# Mutations in a minibinder designed against a putative gamma-glutamylcyclotransferase

The starting design was a 75-residue helical minibinder that lay with its second and third helices against a putative gamma-glutamylcyclotransferase from Pseudomonadota. All structures and binding effects described here were predicted by computation, not measured.

Target sequence: MDHCFTYGSLMCEDIFTAVTGLVLRPEAAVLEGYARHPVIGTDYPGVRRRDGARVPGRLYRNVSPAGVAYLDRFEGDEYRRERLEVTLCDGHTVAAWVYVFDTAQGHRLDAGPWDFEHFLREGKARFLLRHPPAPL

Starting design: SREVLERIRRGREFLRERPRPRIRSEEDLERQVEAYYMVRVMPLAISGEAEIDEEYARRRLREIFRTIMEYLQRQ

Co-folded model of the target and the binder:
Amino acid sequence: MDHCFTYGSLMCEDIFTAVTGLVLRPEAAVLEGYARHPVIGTDYPGVRRRDGARVPGRLYRNVSPAGVAYLDRFEGDEYRRERLEVTLCDGHTVAAWVYVFDTAQGHRLDAGPWDFEHFLREGKARFLLRHPPAPL
Amino acid sequence: SREVLERIRRGREFLRERPRPRIRSEEDLERQVEAYYMVRVMPLAISGEAEIDEEYARRRLREIFRTIMEYLQRQ
């Protein structure tokens, strides 16, 4: 069982359950040394390395192998799954899977920040119609 | 059980026929939730890979599909 750090649409528990089939309660966490940007033309973000930057997100603990496989299918080839350390609210670090945006596609990241609250209000429904959890 | 396997089969057919959700009523919403639950969640409970709180999982799925339904109604 592995941990997964989420920083975009999967921060929403309902989306996470729809993708993985798992009912897990996430906790706040931070990915240091990365920056989160909008993917141009979409409602979702990507992260890339940026010294001194940090990405707020949510950690899901103990994601089953089947859950990780569903996440891989949902994220597709725009992301690479990397094992990175994330920092919890108490300052401890844990290793977790993170879907880092493919560096070969870096031109698709906007320069500005991605805003989760804006996503919740304006983009979530559109995102779900364009990217439904894959049928089996 | 035979009933569960049949519900999974029906759910798979339902989702295959609807690659994008089509939710125009509360009845459509419940059908979508049932199909998705039986296809994506129930197999994990059967295999023992996860402990599943069915009522909680269905509530979370209902929330996501209601968001879709409301968006579609405003198009």
């Amino acid at each position: 069982m592995d941990h997964c750090f989420t920083y975009g649409s999967l921060m929403c528990e309902d989306i996470f359950t729809a993708v993985t089939g798992l009912v897990l309660r996430p906790e706040a966490a931070v990915l240091e040394g990365y920056a989160r940007h909008p993917v141009i033309g979409t409602d979702y973000p990507g992260v890339r390395r940026r010294d001194g930057a940090r990405v707020p997100g949510r950690l899901y603990r103990n994601v089953s192998p089947a859950g990780v496989a569903y996440l891989d299918r949902f994220e597709g080839d725009e992301y690479r799954r990397e094992r990175l350390e994330v920092t919890l609210c108490d300052g401890h670090t844990v290793a977790a899977w993170v879907y880092v945006f493919d560096t070969a596609q870096g031109h698709r990241l906007d320069a500005g920040p991605w805003d989760f609250e804006h996503f919740l209000r304006e983009g979530k429904a559109r995102f779900l119609l364009r990217h439904p959890p894959a049928p089996l | 059980s035979r009933e569960v396997l049949e519900r999974i089969r029906r759910g798979r057919e339902f989702l295959r026929e609807r690659p994008r959700p089509r939710i125009r009523s509360e009845e459509d919403l419940e059908r979508q939730v049932e199909a998705y639950y039986m296809v994506r969640v129930m197999p994990l409970a059967i295999s023992g890979e996860a402990e599943i709180d069915e009522e909680y999982a269905r509530r979370r799925l209902r929330e996501i599909f209601r968001t879709i339904m409301e968006y579609l109604q405003r198009q």

From the binder's second helix, Tyr36 hydrogen-bonded to the backbone of target Ala18, and Arg40 to the backbone of target Val19 and Ala134. Nearby, binder Val39, Val41 and Leu44 rested on target loops. In the third helix, Tyr56 and Arg60 engaged target Glu13, while Ile64, Thr67, Ile68, Tyr71 and Leu72 lined the target helix running from Lys124 to Leu129. Each step mutated the best design so far, called the parent, and was compared with it.

Step 1. Changing leucine 72 to alanine and arginine 74 to glutamine gave a predicted loss. Both lay in the third helix, where Leu72 had packed against target Leu129 and Arg74 had made no lasting contact. The variant could not be placed on the target with confidence. Shortening the leucine may have removed useful hydrophobic contact, but the mutations were not tested separately.

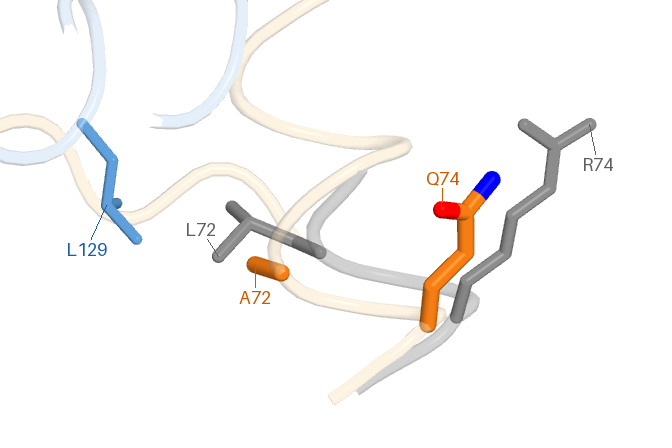
Leucine 72 to alanine and arginine 74 to glutamine, shown with target Leu129; old side chains are gray, new ones orange and target residues blue. Here and below, any dashes link polar atoms that lie close in one sampled model; the text counts only contacts that most of the models share.

Step 2. Arginine 40 to glutamate, together with tyrosine 71 to phenylalanine, led to a predicted loss. Besides its hydrogen bonds, Arg40 had packed on target Tyr70 and Leu136, while binder Tyr71 had covered target Ala125, Arg126 and Leu129. No reliable pose emerged. Glutamate cannot donate hydrogen bonds to backbone carbonyls as arginine can, though the missing tyrosine hydroxyl may also have mattered.

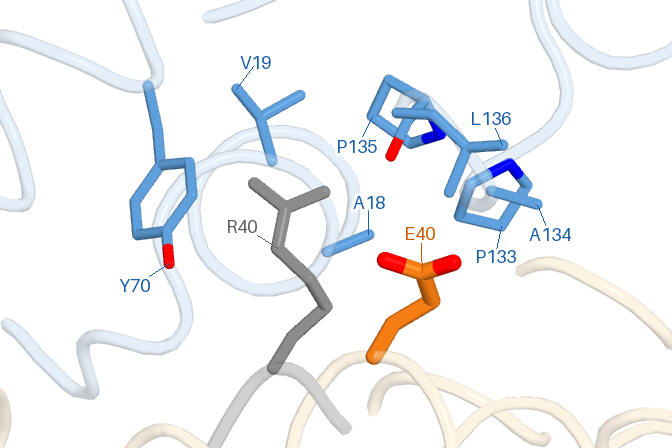
Arginine 40 to glutamate, with target Val19, Tyr70, Ala134 and Leu136.

Step 3. Pairing tyrosine 36 to asparagine with arginine 40 to glutamate produced a predicted loss. Tyr36, one helical turn from Arg40, had bonded to the backbone of target Ala18 and packed on Ala18 and Pro133. Asparagine has neither the reach nor the ring of tyrosine, so the pair plausibly disturbed two neighboring attachments at once. The variant's position was uncertain.

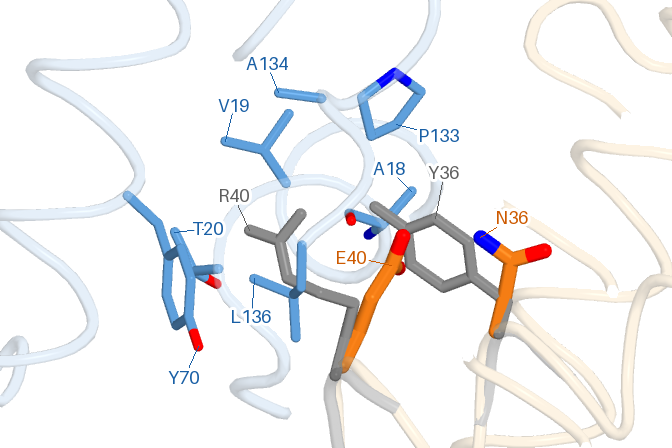
Arginine 40 to glutamate and tyrosine 36 to asparagine, overlaid on the parent's pose, with target Ala18, Val19, Pro133 and Ala134.

Step 4. A predicted loss followed from arginine 40 to isoleucine combined with isoleucine 64 to aspartate. Ile64, in the third helix, had sat against target Asp14, Ile15 and Leu128, and the variant had no dependable pose. Aspartate would bring a negative charge next to that acidic residue and two hydrophobic ones, while isoleucine at position 40 could form no side-chain hydrogen bonds. Either could have been responsible.

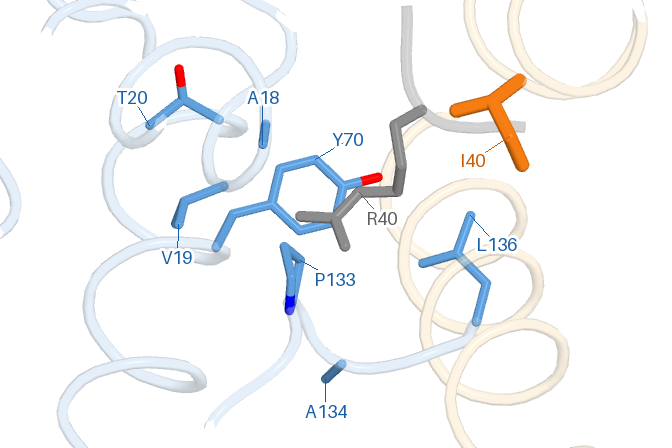
Arginine 40 to isoleucine, overlaid on the parent's pose, with target Val19, Tyr70, Ala134 and Leu136.

Step 5. Mutating tyrosine 36 to histidine and arginine 40 to glycine resulted in a predicted loss. Histidine is shorter than the tyrosine that had reached target Ala18. Glycine has no side chain to span target Val19 and Ala134, and it also tends to destabilize helices. The complex was not modelled with confidence, and the effects could not be separated.

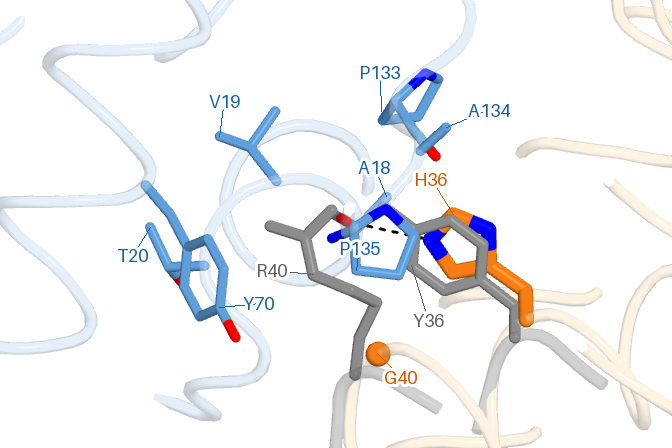
Arginine 40 to glycine and tyrosine 36 to histidine, with target Ala18, Val19, Pro133 and Ala134.

Step 6. Arginine 40 to methionine, made alone, gave a predicted loss. Methionine keeps a long, flexible chain that could in principle lie on target Tyr70 and Leu136, but it lacks the charged guanidinium tip. The absence of a convincing pose suggested that the arginine's hydrogen bonds to the target backbone mattered beyond its packing.

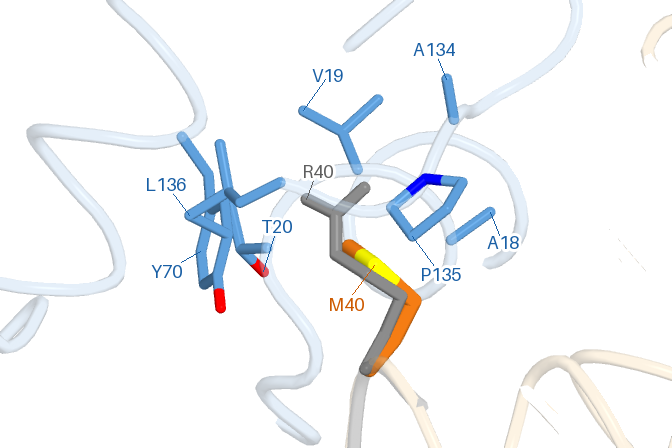
Arginine 40 to methionine, with target Val19, Tyr70, Ala134 and Leu136.

Step 7. With arginine 40 changed to tyrosine, the outcome was a predicted loss. The variant's placement was unresolved. Tyrosine can donate a hydrogen bond, but a hydroxyl on a rigid ring was probably a poor substitute for a flexible side chain that had linked target Val19 and Ala134.

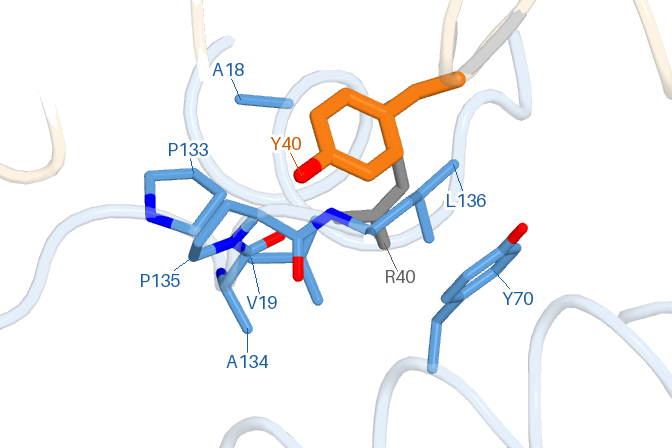
Arginine 40 to tyrosine, overlaid on the parent's pose, with target Val19, Tyr70, Ala134 and Leu136.

Step 8. Isoleucine 64 to tyrosine brought a large predicted gain. Tyr64 kept the isoleucine's packing on target Asp14, Ile15 and Leu128, extended it to Ala18, and added a hydrogen bond to Asp14 involving the backbone. Elsewhere, binder Arg60 gained a hydrogen bond to target Thr17 and packing on Thr17 and Val23, while binder Tyr36 lost touch with target Pro133. The larger ring appeared to fill the space between two target helices more completely. This variant became the parent.

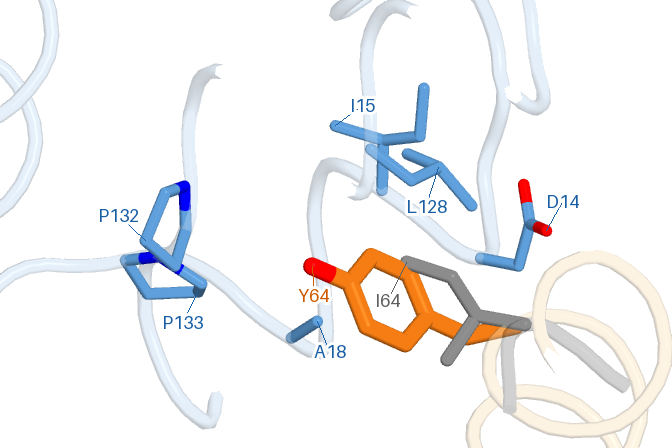
Isoleucine 64 to tyrosine, with target Asp14, Ile15, Ala18 and Leu128.

Step 9. Replacing valine 39 with arginine caused a large predicted loss. From the second helix, Val39 had packed on Leu136, the last residue of the target chain. The variant found no credible pose. A long, charged side chain probably suited this small hydrophobic contact poorly, and it also put a positive charge beside binder Arg40.

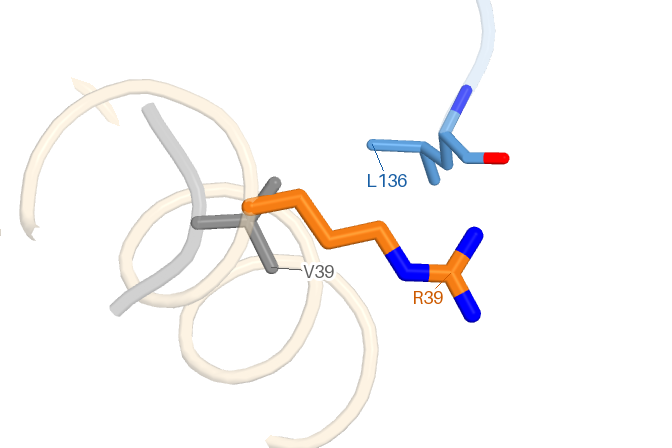
Valine 39 to arginine, with target Leu136.

Step 10. For alanine 57 to threonine, the result was a large predicted loss. Ala57, in the third helix, had only grazed target Val23, whereas the threonine packed against it. However, binder Leu44 came away from target Leu22, and binder Tyr56 lost its hydrogen bond to target Glu13 and its packing on Arg25. The branched side chain may have been too large for the gap, displacing its neighbors.

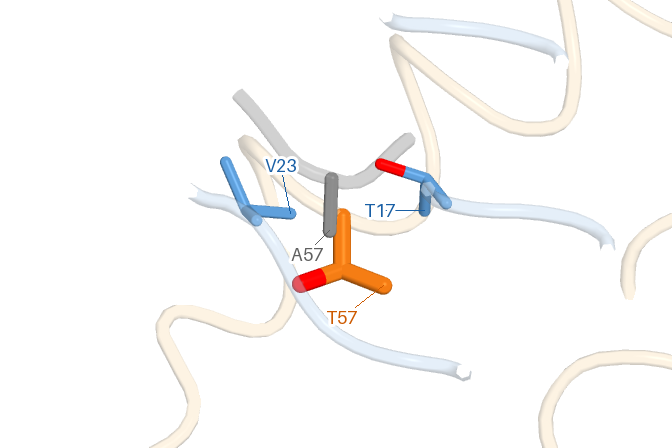
Alanine 57 to threonine, with target Thr17 and Val23.

Step 11. Glutamate 63 to tryptophan registered as a large predicted loss. This third-helix glutamate had formed a salt bridge with target Lys124 while lying against the like-charged Asp14. Tryptophan removed both the attraction and the repulsion, and no trustworthy pose remained. Its bulky ring may not have fitted between those target residues.

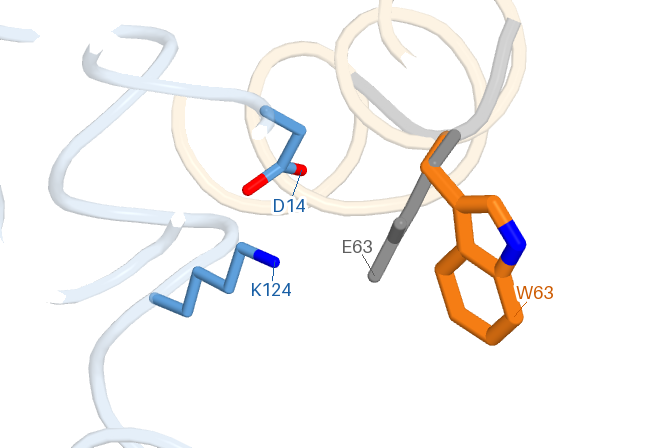
Glutamate 63 to tryptophan, overlaid on the parent's pose, with target Asp14 and Lys124.

Step 12. Arginine 40 to tyrosine, now made in the parent carrying Tyr64, gave a large predicted loss. Here Arg40 had retained its backbone hydrogen bonds and packed on target Gly21 as well as Tyr70 and Leu136. As in step 7, the variant could not be reliably positioned, so the improved third helix did not appear to compensate for removing the arginine.

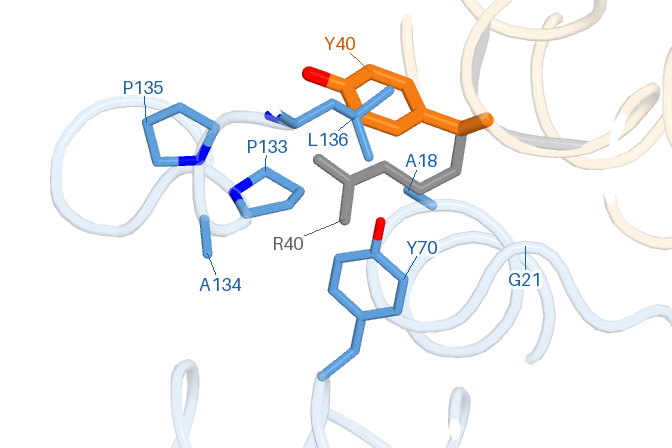
Arginine 40 to tyrosine, overlaid on the parent's pose, with target Gly21, Tyr70, Ala134 and Leu136.

Step 13. Aspartate 53 to serine left predicted binding essentially unchanged. Asp53, in the loop before the third helix, had made no persistent contact, and the serine merely brushed target Val23. Binder Glu49 picked up packing on target Ser64, while binder Tyr56 lost its hydrogen bonds to target Glu13 and Arg25 and its packing on Arg25. These peripheral contacts seemed to carry little net weight, and the parent was retained.

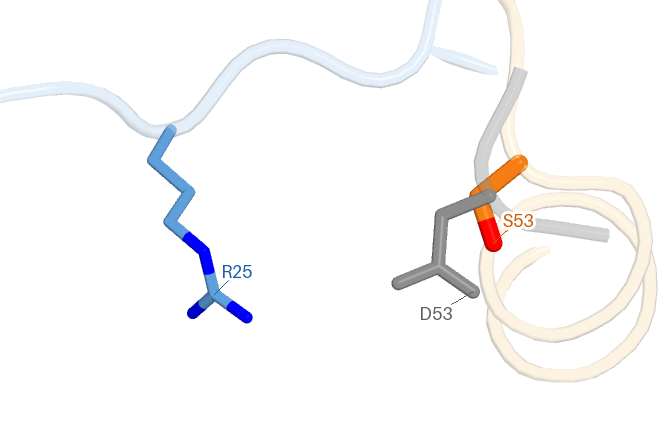
Aspartate 53 to serine, with target Arg25.

Step 14. Changing alanine 57 to leucine incurred a large predicted loss. The alanine had fitted just beside target Val23, but the leucine variant had no well-defined pose. Since both a polar and a hydrophobic replacement had now fared badly, limited room was the likeliest common explanation.

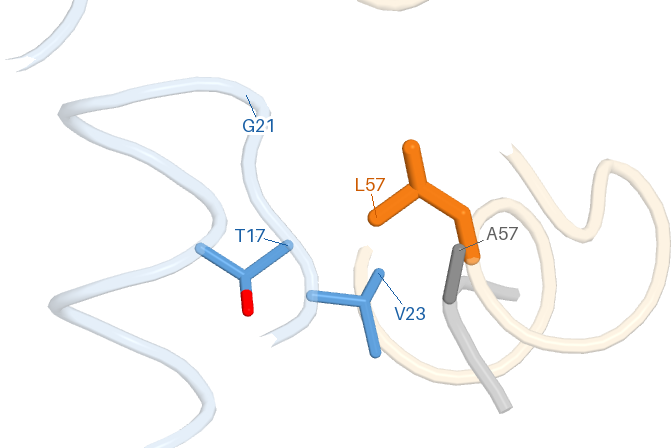
Alanine 57 to leucine, with target Thr17, Gly21 and Val23.

Step 15. Leucine 5 to glutamate and aspartate 53 to leucine together made no appreciable predicted difference. Position 5, in the first helix, had no stable target contact before or after, and Leu53 only skimmed target Val23. Binder Tyr56 gave up the same contacts with target Glu13 and Arg25 as in step 13, again suggesting that this edge was tolerant. Neither mutation was kept.

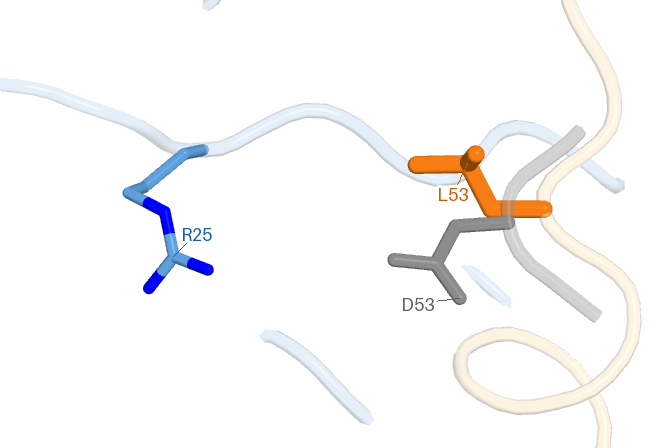
Aspartate 53 to leucine, with target Arg25.

Step 16. Arginine 60 to leucine and glutamate 63 to leucine jointly yielded a predicted gain. Arg60 had formed a salt bridge with target Glu13, bonded to Thr17 and the Leu24 backbone, and packed on Glu13, Thr17 and Val23. Leu60 simply packed on target Glu13, Asp14 and Thr17. Leu63 kept the contact with target Asp14, shedding both the like-charge pairing and the salt bridge to Lys124. Binder Asp53 also gained a salt bridge with target Arg25, which lost its hydrogen bond to binder Tyr56. Relief of repulsion and snug packing on the carbon portions of polar side chains may have outweighed the lost polar interactions, although neither leucine could be credited alone. Both passed into the new parent.

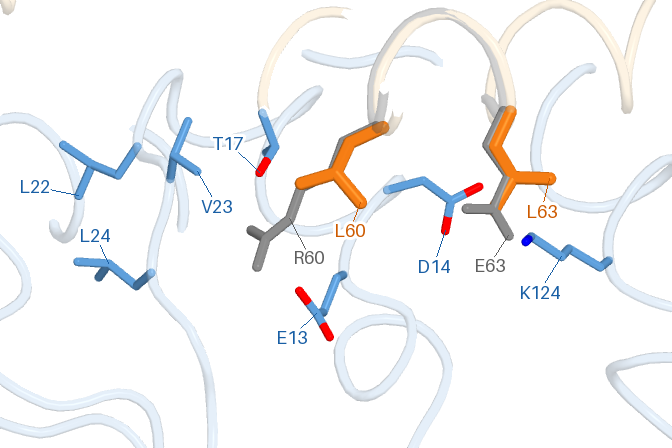
Arginine 60 to leucine and glutamate 63 to leucine, with target Glu13, Asp14, Thr17 and Lys124.

Step 17. Arginine 40 to phenylalanine was a predicted loss. The variant stayed in place, with Phe40 against target Ala134 and Leu136, but the backbone hydrogen bonds and the packing on Gly21 and Tyr70 were gone. New contacts of binder Tyr36 with target Pro133 and binder Ile68 with target Leu129 did not make up the difference. This was the most direct indication that packing could not replace the arginine's polar interactions.

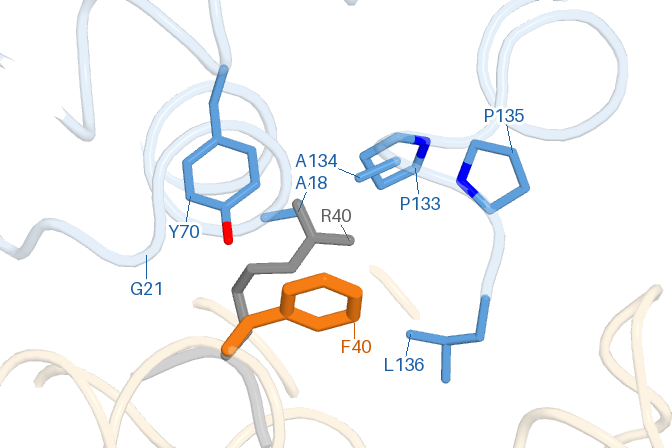
Arginine 40 to phenylalanine, with target Gly21, Tyr70, Ala134 and Leu136.

Step 18. Valine 41 to threonine had a roughly neutral predicted effect. The similarly shaped threonine preserved the second helix's packing on target Gly21 and added a hydrogen bond to its backbone. Binder Tyr36, Leu61 and Ile68 gained packing on target Pro133, Thr17 and Leu129, respectively. Against this, the hydrogen bond from Tyr36 to target Ala18, the packing of Arg40 on target Gly21 and the salt bridge from Asp53 to target Arg25 disappeared. The changes apparently balanced, and the valine stayed.

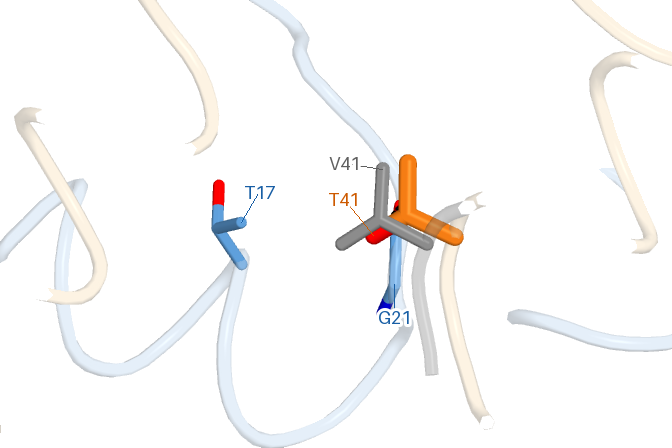
Valine 41 to threonine, with target Thr17 and Gly21.

The best design overall came from step 16 and carried isoleucine 64 to tyrosine, arginine 60 to leucine and glutamate 63 to leucine. It showed a large predicted gain over the start, and its interface was modelled with confidence.

Final design: SREVLERIRRGREFLRERPRPRIRSEEDLERQVEAYYMVRVMPLAISGEAEIDEEYARRLLRLYFRTIMEYLQRQ

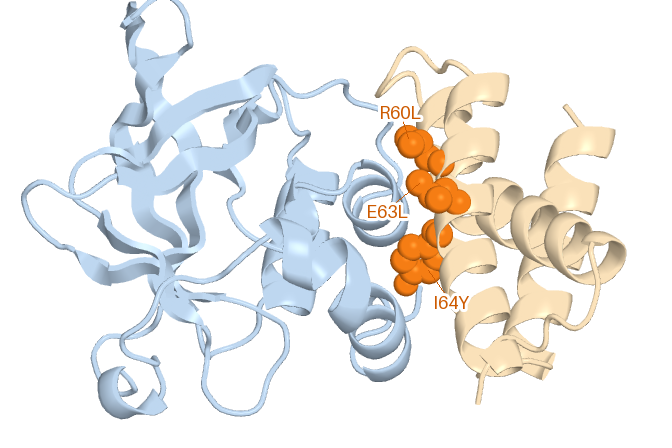
The final complex, with the target in pale blue, the binder in pale orange and the side chains that differ from the start as orange spheres.

The predictions favored a binder with a polar anchor on its second helix and close packing along its third. The anchor was Arg40, reaching the backbone of target Val19 and Ala134, and no replacement tried matched it. Beside it, valine was preferred to arginine at position 39, against target Leu136. On the third helix, the predictions favored tyrosine at position 64, among target Asp14, Ile15, Ala18 and Leu128, the leucine pair at 60 and 63 near target Asp14, and a small alanine at 57 beside target Val23. Binder Tyr36, Tyr71 and Leu72 also lay in the interface but were mutated only in pairs, so their individual importance remained uncertain. Positions 41 and 53 tolerated the changes tried. The predictions argued against removing the hydrogen-bond donors at 40, placing a long charged residue at 39, enlarging 57 or putting a bulky ring at 63.